# Substitutions at an antibody interface with a bacterial transposase

The target is a bacterial transposase: MIALPSGVRIYLVAGVTDMRKGFDGLAALVQQALAKNAFSGQLFVFRGRRGDRIKVLWWDGQGLCLYAKRLERGRFIWPQVREGAVHLTAAQLSMLLEGIDWRLPQRTFDPQCAA

The starting antibody Fv, numbered sequentially along each chain: VH: DVQLQESGPSLVKPSQTLSLTCSVTGDSVTSNYWSWIRKFPGNRLEYMGYVSYRGDAYYNPSLKSRISITRDTSKNQYYLDLNSVTTEDTATYYCANLLLDYWGQGTLVTVSA VL: DIVLTQSPATLSVTPGNSVSLSCRASQSLILFLHWYQQKSHESPRLLIKYIFERESGIPSRFSGSGSGTDFTLSINSVETEDFGMYFCQQNLERPKTFGGGTKLEIK

The predicted pose of the binder on its target:
Amino acid sequence: MIALPSGVRIYLVAGVTDMRKGFDGLAALVQQALAKNAFSGQLFVFRGRRGDRIKVLWWDGQGLCLYAKRLERGRFIWPQVREGAVHLTAAQLSMLLEGIDWRLPQRTFDPQCAA
Amino acid sequence: DVQLQESGPSLVKPSQTLSLTCSVTGDSVTSNYWSWIRKFPGNRLEYMGYVSYRGDAYYNPSLKSRISITRDTSKNQYYLDLNSVTTEDTATYYCANLLLDYWGQGTLVTVSA
Amino acid sequence: DIVLTQSPATLSVTPGNSVSLSCRASQSLILFLHWYQQKSHESPRLLIKYIFERESGIPSRFSGSGSGTDFTLSINSVETEDFGMYFCQQNLERPKTFGGGTKLEIK
């Protein structure tokens, strides 16, 4: 099993994604809309139209993996850009997946300096 | 530097409410999410919940009916209240930030008759 | 809740030797597995985040590995200051959970 390398890139896909898409549909969207390789080991994050559903797609070295979550209350906070991708840190992704505001200034697990 | 300091009683009787304060310096309680964690005898750690920068709270379902986490923005403090305690709530209680990379020193609270 | 199972519960080692501590999750964690050290009378200290990233100031003898549900903390050439408790922790899903811990002690 290949461990995820340091500096794994995480891309949040702007706009609305049809949450009925599975492994192949989301991988095709990564290639077609982002011109990126779904098998690169990078993480790609998608949100549905209602904002309460999310999918995360990545290649782990052996297989294409998919994580899906639906919030019972509230919506995932998403960028207002209509297209393209936004880079996230792992800390930002953890806050996003928890359904909280990842855009606010937060101390990460890897701060640049002690204040 | 962000610093977190727990304060409160070290002894609480069964059926009473355990109340703790976390004093935050070097950051504002309105700028982050702030957590409570406890460590039982035997080294088991339990995440208890958080209060958000807006004052909203999340509670571990195991504690939902007994726990309240609040804040006071004028004092730059946040609080833990745990109702109806038993001896099984004896633990060291820690305050921490959301991502758990900054922790207070911890305070041991014993629940005993 | 995501259950994290650490083994062994206690690991006795002579300083200078290397050890590996195991953490197994009840479901895949993507990358959201972290390691903490806690020495007697101290607060937990973040060692490794996101499986393999050392926190600033952590010696290079500490390393993390694994994927999916199986994770390892490795300590090469254990030093006397390394003895204490080690916990894994996940933040993929609420509530955040910790493993039961591994006590690293002098042989």

All structures and outcomes here come from computational prediction, and none has been confirmed by experiment.

## Heavy-chain CDR3 and the light-chain loops

The first mutant carries heavy-chain L98G, in CDR3, where the leucine lies against the target's helical Met95 and loop residue Ile100. Predicted binding is sharply reduced relative to the starting design, which remains the incumbent. Glycine makes no lasting contact and the antibody shifts, separating heavy-chain Tyr53 from target Leu104 and light-chain Phe52 from target Leu4. The leucine probably steadies this pose by covering a hydrophobic patch.

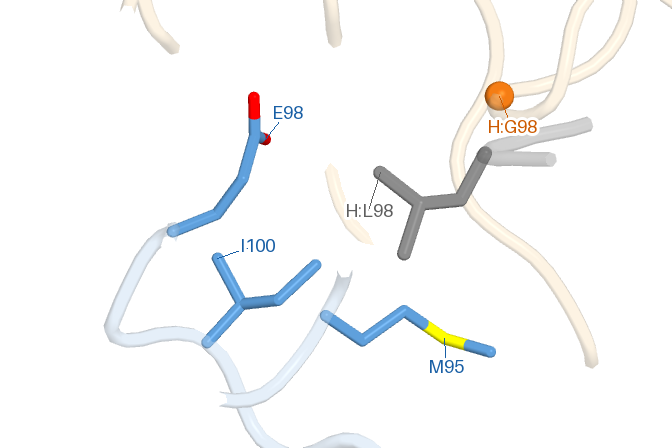
Heavy-chain L98G beside target Met95, Glu98 and Ile100, with the old side chain in gray, the new residue in orange and the target in blue. In every panel, a dashed line is a polar contact in that particular model; the text counts only contacts that most of the models share.

Heavy-chain L99G is next combined with light-chain F52N. Leu99 only grazes target Ala91 and Ser94, while Phe52, in CDR2, rests on target Leu4 and Pro5. This mutant is expected to be a much weaker binder. It cannot be placed reliably on the target, so its contacts are unknown. A more flexible CDR3 or the loss of a nonpolar surface could be responsible.

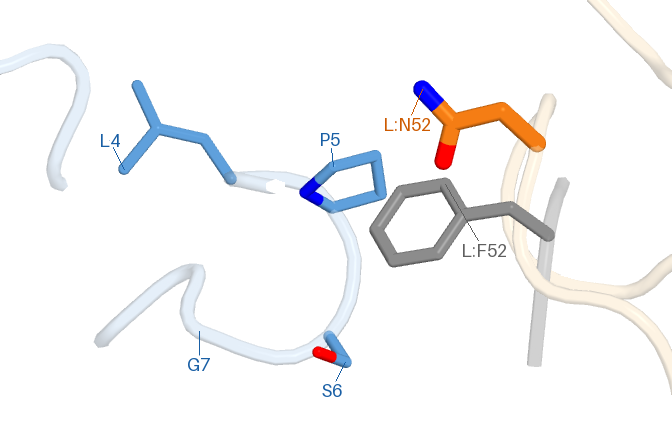
Light-chain F52N beside target Leu4, Pro5, Ser6 and Gly7.

Light-chain I30V/Y50D alters CDR1 and CDR2. Ile30 sits on the target's strand residues Leu43, Trp58 and Tyr67, and Tyr50 lies against target Ala90 while hydrogen-bonding to the backbone of Ala91. Predicted binding is reduced. Val30 no longer reaches Leu43, and Asp50 loses the hydrogen bond and hardly meets Ala90. In the shifted pose, the backbone of light-chain Asn91 gains a hydrogen bond to target Ser94, apparently too little to offset the shorter side chains.

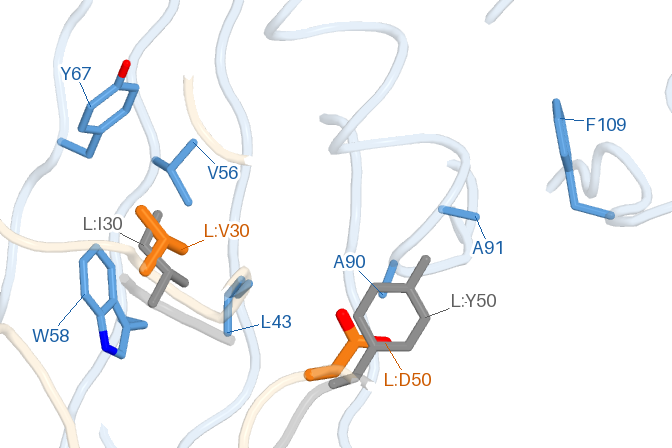
Light-chain I30V/Y50D with target Leu43, Trp58, Tyr67, Ala90 and Ala91.

In light-chain F52S/L92T, small polar residues replace the ring on target Leu4 and Pro5 and the CDR3 leucine on target Tyr67. The result is a large reduction in predicted binding. No dependable pose emerges. Thinning separate hydrophobic contacts at once is a plausible cause, but neither substitution can be singled out.

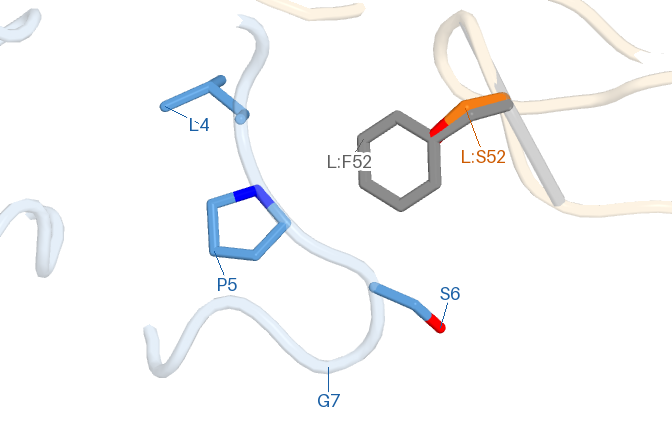
Light-chain F52S, overlaid on the incumbent's pose, near target Leu4, Pro5, Ser6 and Gly7.

Light-chain Y50M exchanges the tyrosine at target Ala90 and Ala91 for a flexible, nonpolar side chain. A far weaker binder is expected. The complex is too uncertain to inspect, but methionine has neither a flat ring nor a hydroxyl, which suggests that hydrophobicity alone is insufficient here.

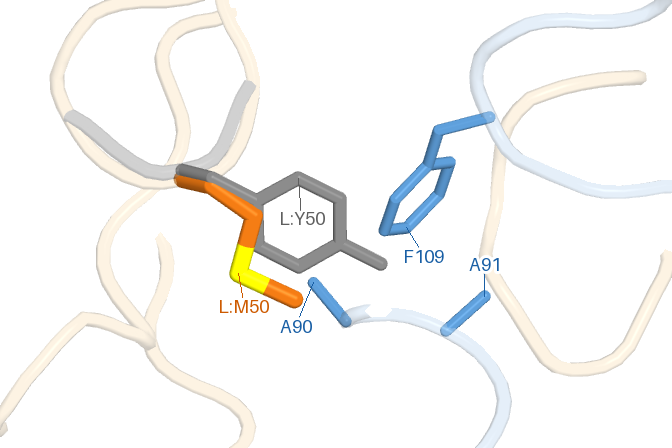
Light-chain Y50M, overlaid on the incumbent's pose, near target Ala90, Ala91 and Phe109.

Light-chain F32Y adds a hydroxyl to the CDR1 ring that nestles against Leu93, Ser94 and Leu97 of the target helix. Predicted binding is greatly reduced, and the antibody has no well-defined position. The hydroxyl may crowd a snug site, or be buried among the leucines without a hydrogen-bonding partner to replace water.

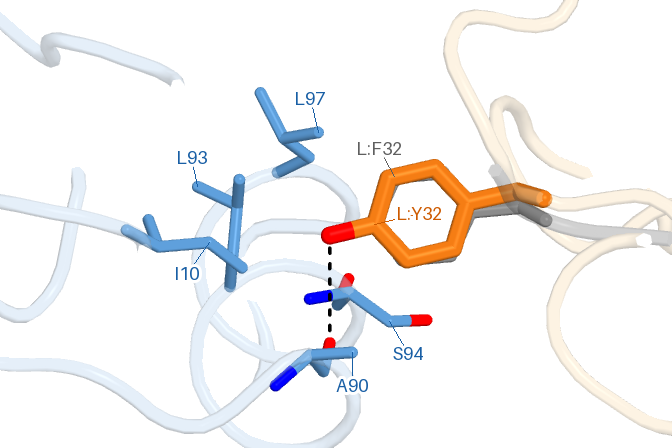
Light-chain F32Y among target Ile10, Ala90, Leu93, Ser94 and Leu97.

With light-chain L92F, an aromatic ring takes the place of the leucine on target Tyr67. The mutant is expected to bind more weakly than the incumbent. Phe92 keeps Tyr67 and also reaches target Leu97, so the contacts do not explain the loss. Touching more of the target need not mean fitting it better.

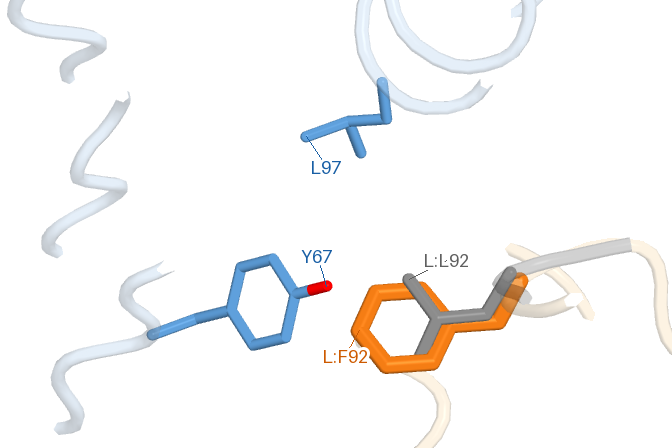
Light-chain L92F beside target Tyr67 and Leu97.

## The heavy-chain periphery and the light-chain contact patch

Heavy-chain Y50L/N97H changes marginal contacts: Tyr50 in CDR2 brushes target Glu98 and Ile100, and Asn97 in CDR3 brushes target Arg107. Predicted binding is reduced. Leu50 just reaches Ile100, His97 has no steady partner, and the pose moves. Heavy-chain Tyr33 gains target Met95 and heavy-chain Tyr53 hydrogen-bonds to the backbone of target Arg103. However, heavy-chain Leu98 leaves Ile100, and heavy-chain Arg54 approaches the similarly charged Arg103. The replaced residues may help position their neighbours.

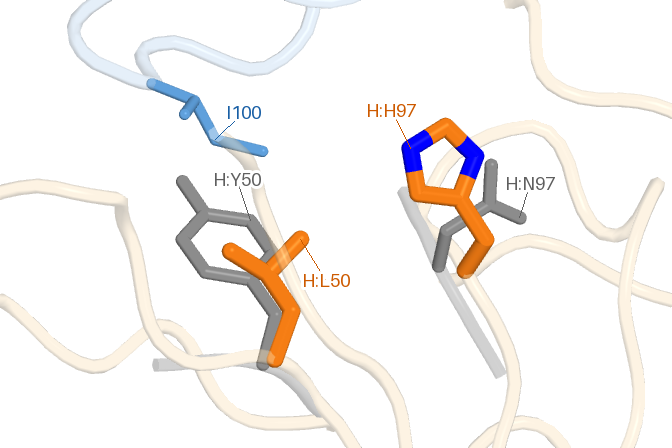
Heavy-chain Y50L/N97H near target Ile100, with the incumbent overlaid on the new pose.

Light-chain F32Y/F52V changes both the ring on target Leu93, Ser94 and Leu97 and the ring on target Leu4 and Pro5. This is expected to be a much weaker binder, and it yields no trustworthy pose. Since F32Y alone behaves the same way, the result says little about valine at position 52.

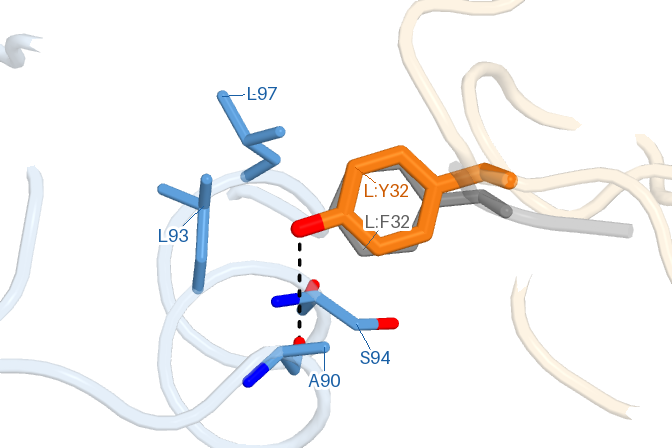
Light-chain F32Y against target Ala90, Leu93, Ser94 and Leu97.

Light-chain F32L/F52S removes those same rings from the target's helix and N-terminal segment. Predicted binding is reduced. Leu32 retains only target Ser94, and Ser52 scarcely touches target Pro5, so lost hydrophobic packing is the likely cost. A pose survives, however, so Ser52 does not inevitably cause the collapse seen with F52S/L92T.

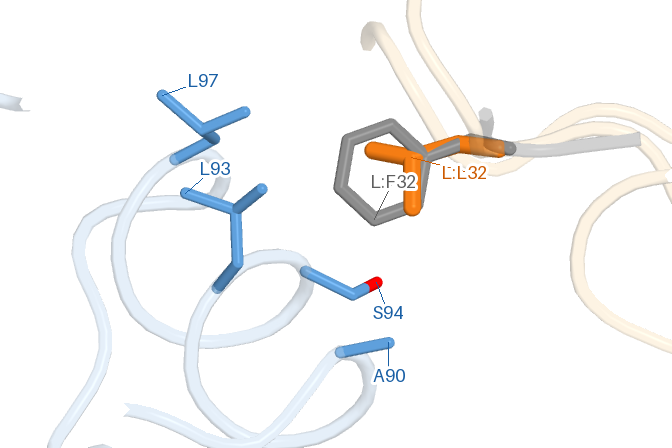
Light-chain F32L against target Ala90, Leu93, Ser94 and Leu97.

Light-chain L92M puts an unbranched side chain where leucine meets target Tyr67. The expectation is a weaker binder. Met92 still lies on Tyr67, and light-chain Ile30 gains target Val56, leaving no obvious explanation in the contacts. Together with L92F, this hints that leucine's compact, branched shape suits the site.

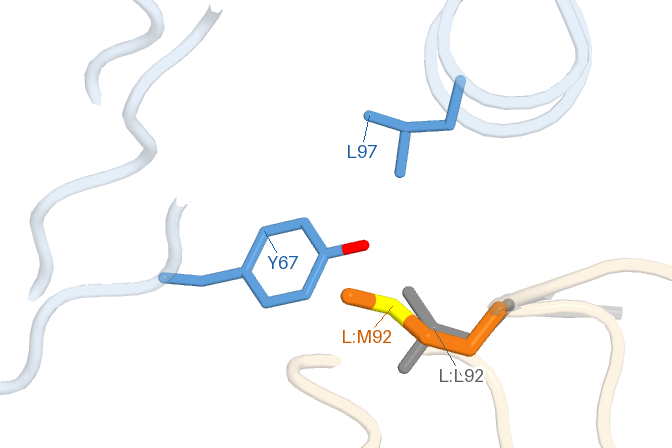
Light-chain L92M beside target Tyr67 and Leu97.

Light-chain Y50D now appears alone, replacing the tyrosine that engages target Ala90 and the Ala91 backbone. Predicted binding is reduced. Asp50 stays against Ala90 but lacks the hydrogen bond, while the backbone of light-chain Asn91 again bonds to target Ser94. Both aspartate and methionine fall short, probably because tyrosine combines packing with a well-placed polar group. Why methionine fares worse is unclear.

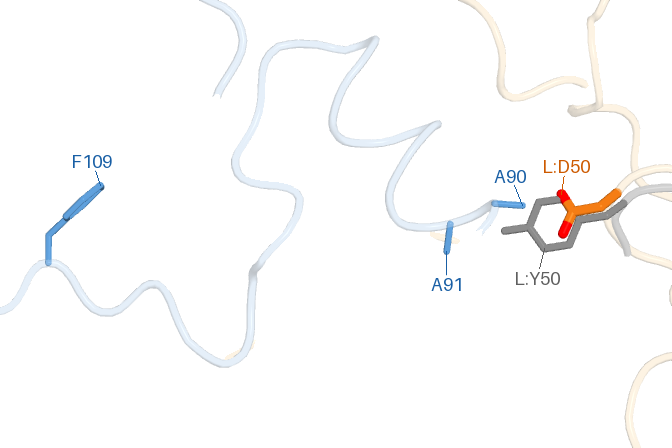
Light-chain Y50D near target Ala90, Ala91 and Phe109.

Heavy-chain N32D comes with light-chain F32I. The CDR1 asparagine skims target Gln106 and Arg107, and the phenylalanine covers target Leu93, Ser94 and Leu97. The pair is expected to make a weaker binder, so the starting design is still the incumbent. Asp32 merely grazes Gln106 and forms no salt bridge with Arg107, while Ile32 keeps only Ser94. Losing the target leucines is a likely cause, though the aspartate may contribute.

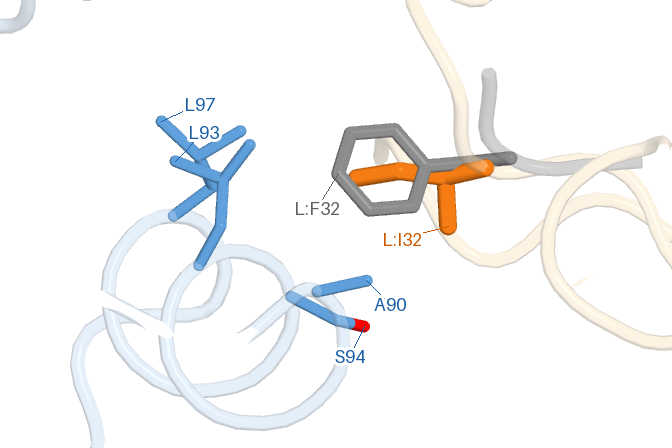
Light-chain F32I against target Ala90, Leu93, Ser94 and Leu97.

## Around the target helix and its adjoining loop

Heavy-chain L99F/D101F puts aromatic rings into CDR3, where Leu99 lightly touches target Ala91 and Ser94, and Asp101 skims target Thr108 and Phe109. Predicted binding is improved, and both substitutions are carried forward in a new incumbent.

Phe99 settles against target Ser94, Met95, Glu98 and Ile100, whereas Phe101 makes no persistent contact. The pose adjusts so that heavy-chain Tyr33 meets target Met95, and light-chain Asn91 hydrogen-bonds to target Ser94 through both backbone and side chain. Heavy-chain Leu98 gives up Met95 and Ile100, so Phe99 appears to take over that hydrophobic patch. This is an attractive explanation, but an indirect effect of replacing the charged Asp101 cannot be separated from it.

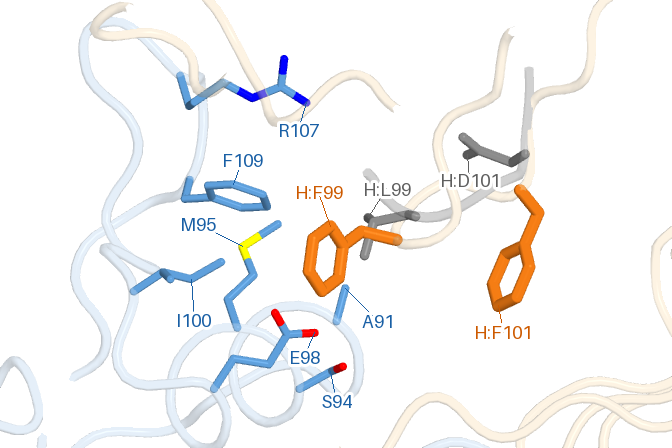
Heavy-chain L99F/D101F with target Ala91, Ser94, Met95, Glu98, Ile100, Arg107 and Phe109.

On this background, light-chain F32L alone replaces the ring that still spans target Leu93, Ser94 and Leu97. Predicted binding is reduced against the new incumbent. Leu32 again holds only Ser94. With no accompanying substitution, this is cleaner evidence that a smaller aliphatic side chain probably lacks the reach to cover the helix face.

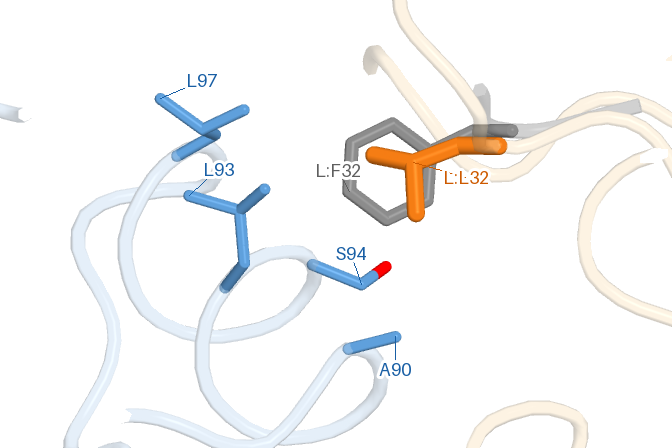
Light-chain F32L beside target Ala90, Leu93, Ser94 and Leu97.

Heavy-chain N32L replaces an asparagine that, in the incumbent's pose, rests on target Leu104. The mutant is expected to be a weaker binder. Leu32 contacts target Met95 instead. It may be trading a useful hold on the loop for a residue that heavy-chain Tyr33 and Phe99 already cover.

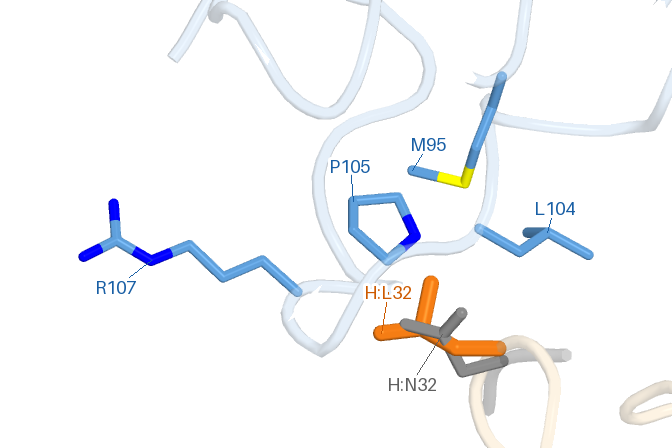
Heavy-chain N32L among target Met95, Leu104, Pro105 and Arg107.

Heavy-chain F99D is paired with light-chain E93V. Phe99 lies across target Ser94, Met95, Glu98 and Ile100, while Glu93 only just reaches target Tyr67 in this incumbent. Predicted binding is severely reduced, with no reliable pose. Aspartate would bring a negative charge to a largely nonpolar patch beside target Glu98, a plausible penalty, although the valine's share is unknown.

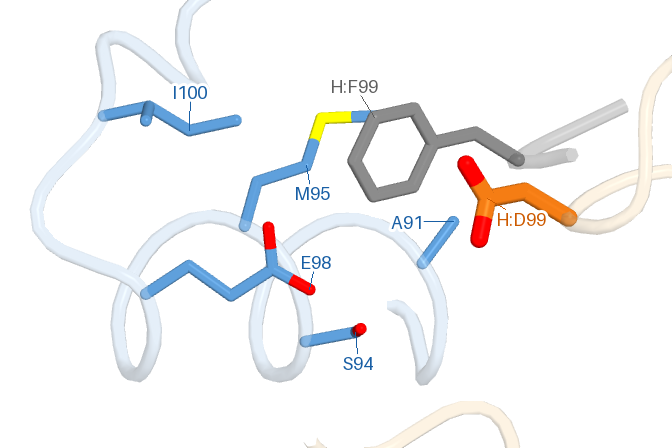
Heavy-chain F99D near target Ala91, Ser94, Met95, Glu98 and Ile100.

Heavy-chain L100F enlarges a CDR3 leucine that has no consistent contact with the target. This mutant is expected to be a stronger binder and becomes the incumbent. Phe100 reaches Ala91 and Met95 on the target helix and Pro105, Gln106 and Arg107 in the following loop. The ring probably fills space between helix and loop that leucine leaves open. That seems to outweigh any repulsion as heavy-chain Arg54 comes close to target Arg103.

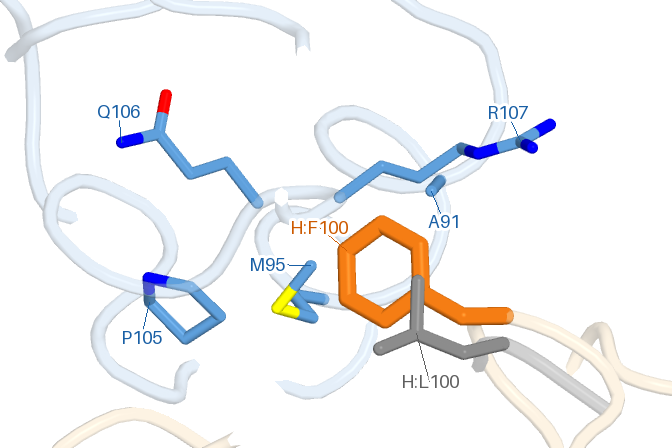
Heavy-chain L100F among target Ala91, Met95, Pro105, Gln106 and Arg107.

## The interface as a whole

The best design carries heavy-chain L99F/L100F/D101F with the original light chain, and its predicted binding is greatly improved over the start: VH: DVQLQESGPSLVKPSQTLSLTCSVTGDSVTSNYWSWIRKFPGNRLEYMGYVSYRGDAYYNPSLKSRISITRDTSKNQYYLDLNSVTTEDTATYYCANLFFFYWGQGTLVTVSA VL: DIVLTQSPATLSVTPGNSVSLSCRASQSLILFLHWYQQKSHESPRLLIKYIFERESGIPSRFSGSGSGTDFTLSINSVETEDFGMYFCQQNLERPKTFGGGTKLEIK

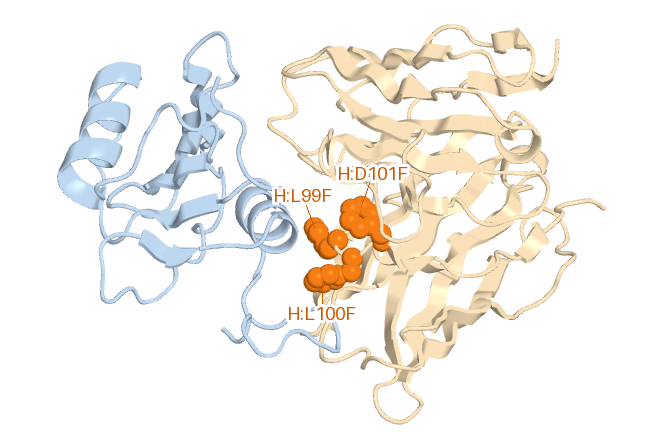
The whole complex, with the target in pale blue, the antibody in pale orange and the side chains of heavy-chain L99F/L100F/D101F as orange spheres.

The predictions favor aromatic side chains along the target helix from Ala90 to Glu98 and its adjoining loop. Heavy-chain Phe99 covers the patch around target Met95 and Ile100, and heavy-chain Phe100 bridges helix and loop. Only L100F shows its benefit as a single substitution, and heavy-chain Phe101 has no demonstrated role of its own. Heavy-chain Tyr33 and Tyr53 add packing on the loop and hydrogen bonds to target Asp101.

On the light chain, the favored residues are those already present: Phe32 against target Leu93 and Leu97, Tyr50 at target Ala90 and the Ala91 backbone, and the branched aliphatic Ile30 and Leu92 on the target strands. Polar contacts complete the modelled interface, though none of the following is tested alone. Light-chain Asn91 and Glu93 hydrogen-bond to target Ser94 and Tyr67, respectively, while salt bridges join light-chain Lys96 to target Glu98 and heavy-chain Arg54 to target Asp101.

The predictions argue against shrinking or hydroxylating light-chain Phe32, replacing light-chain Tyr50 with methionine or aspartate, and swapping light-chain Leu92 for phenylalanine or methionine. They also disfavor glycine at heavy-chain position 98 and, on the evidence of paired substitutions, glycine or aspartate at heavy-chain position 99. What they reward is keeping the close light-chain fit while adding rings where heavy-chain CDR3 falls just short of the target.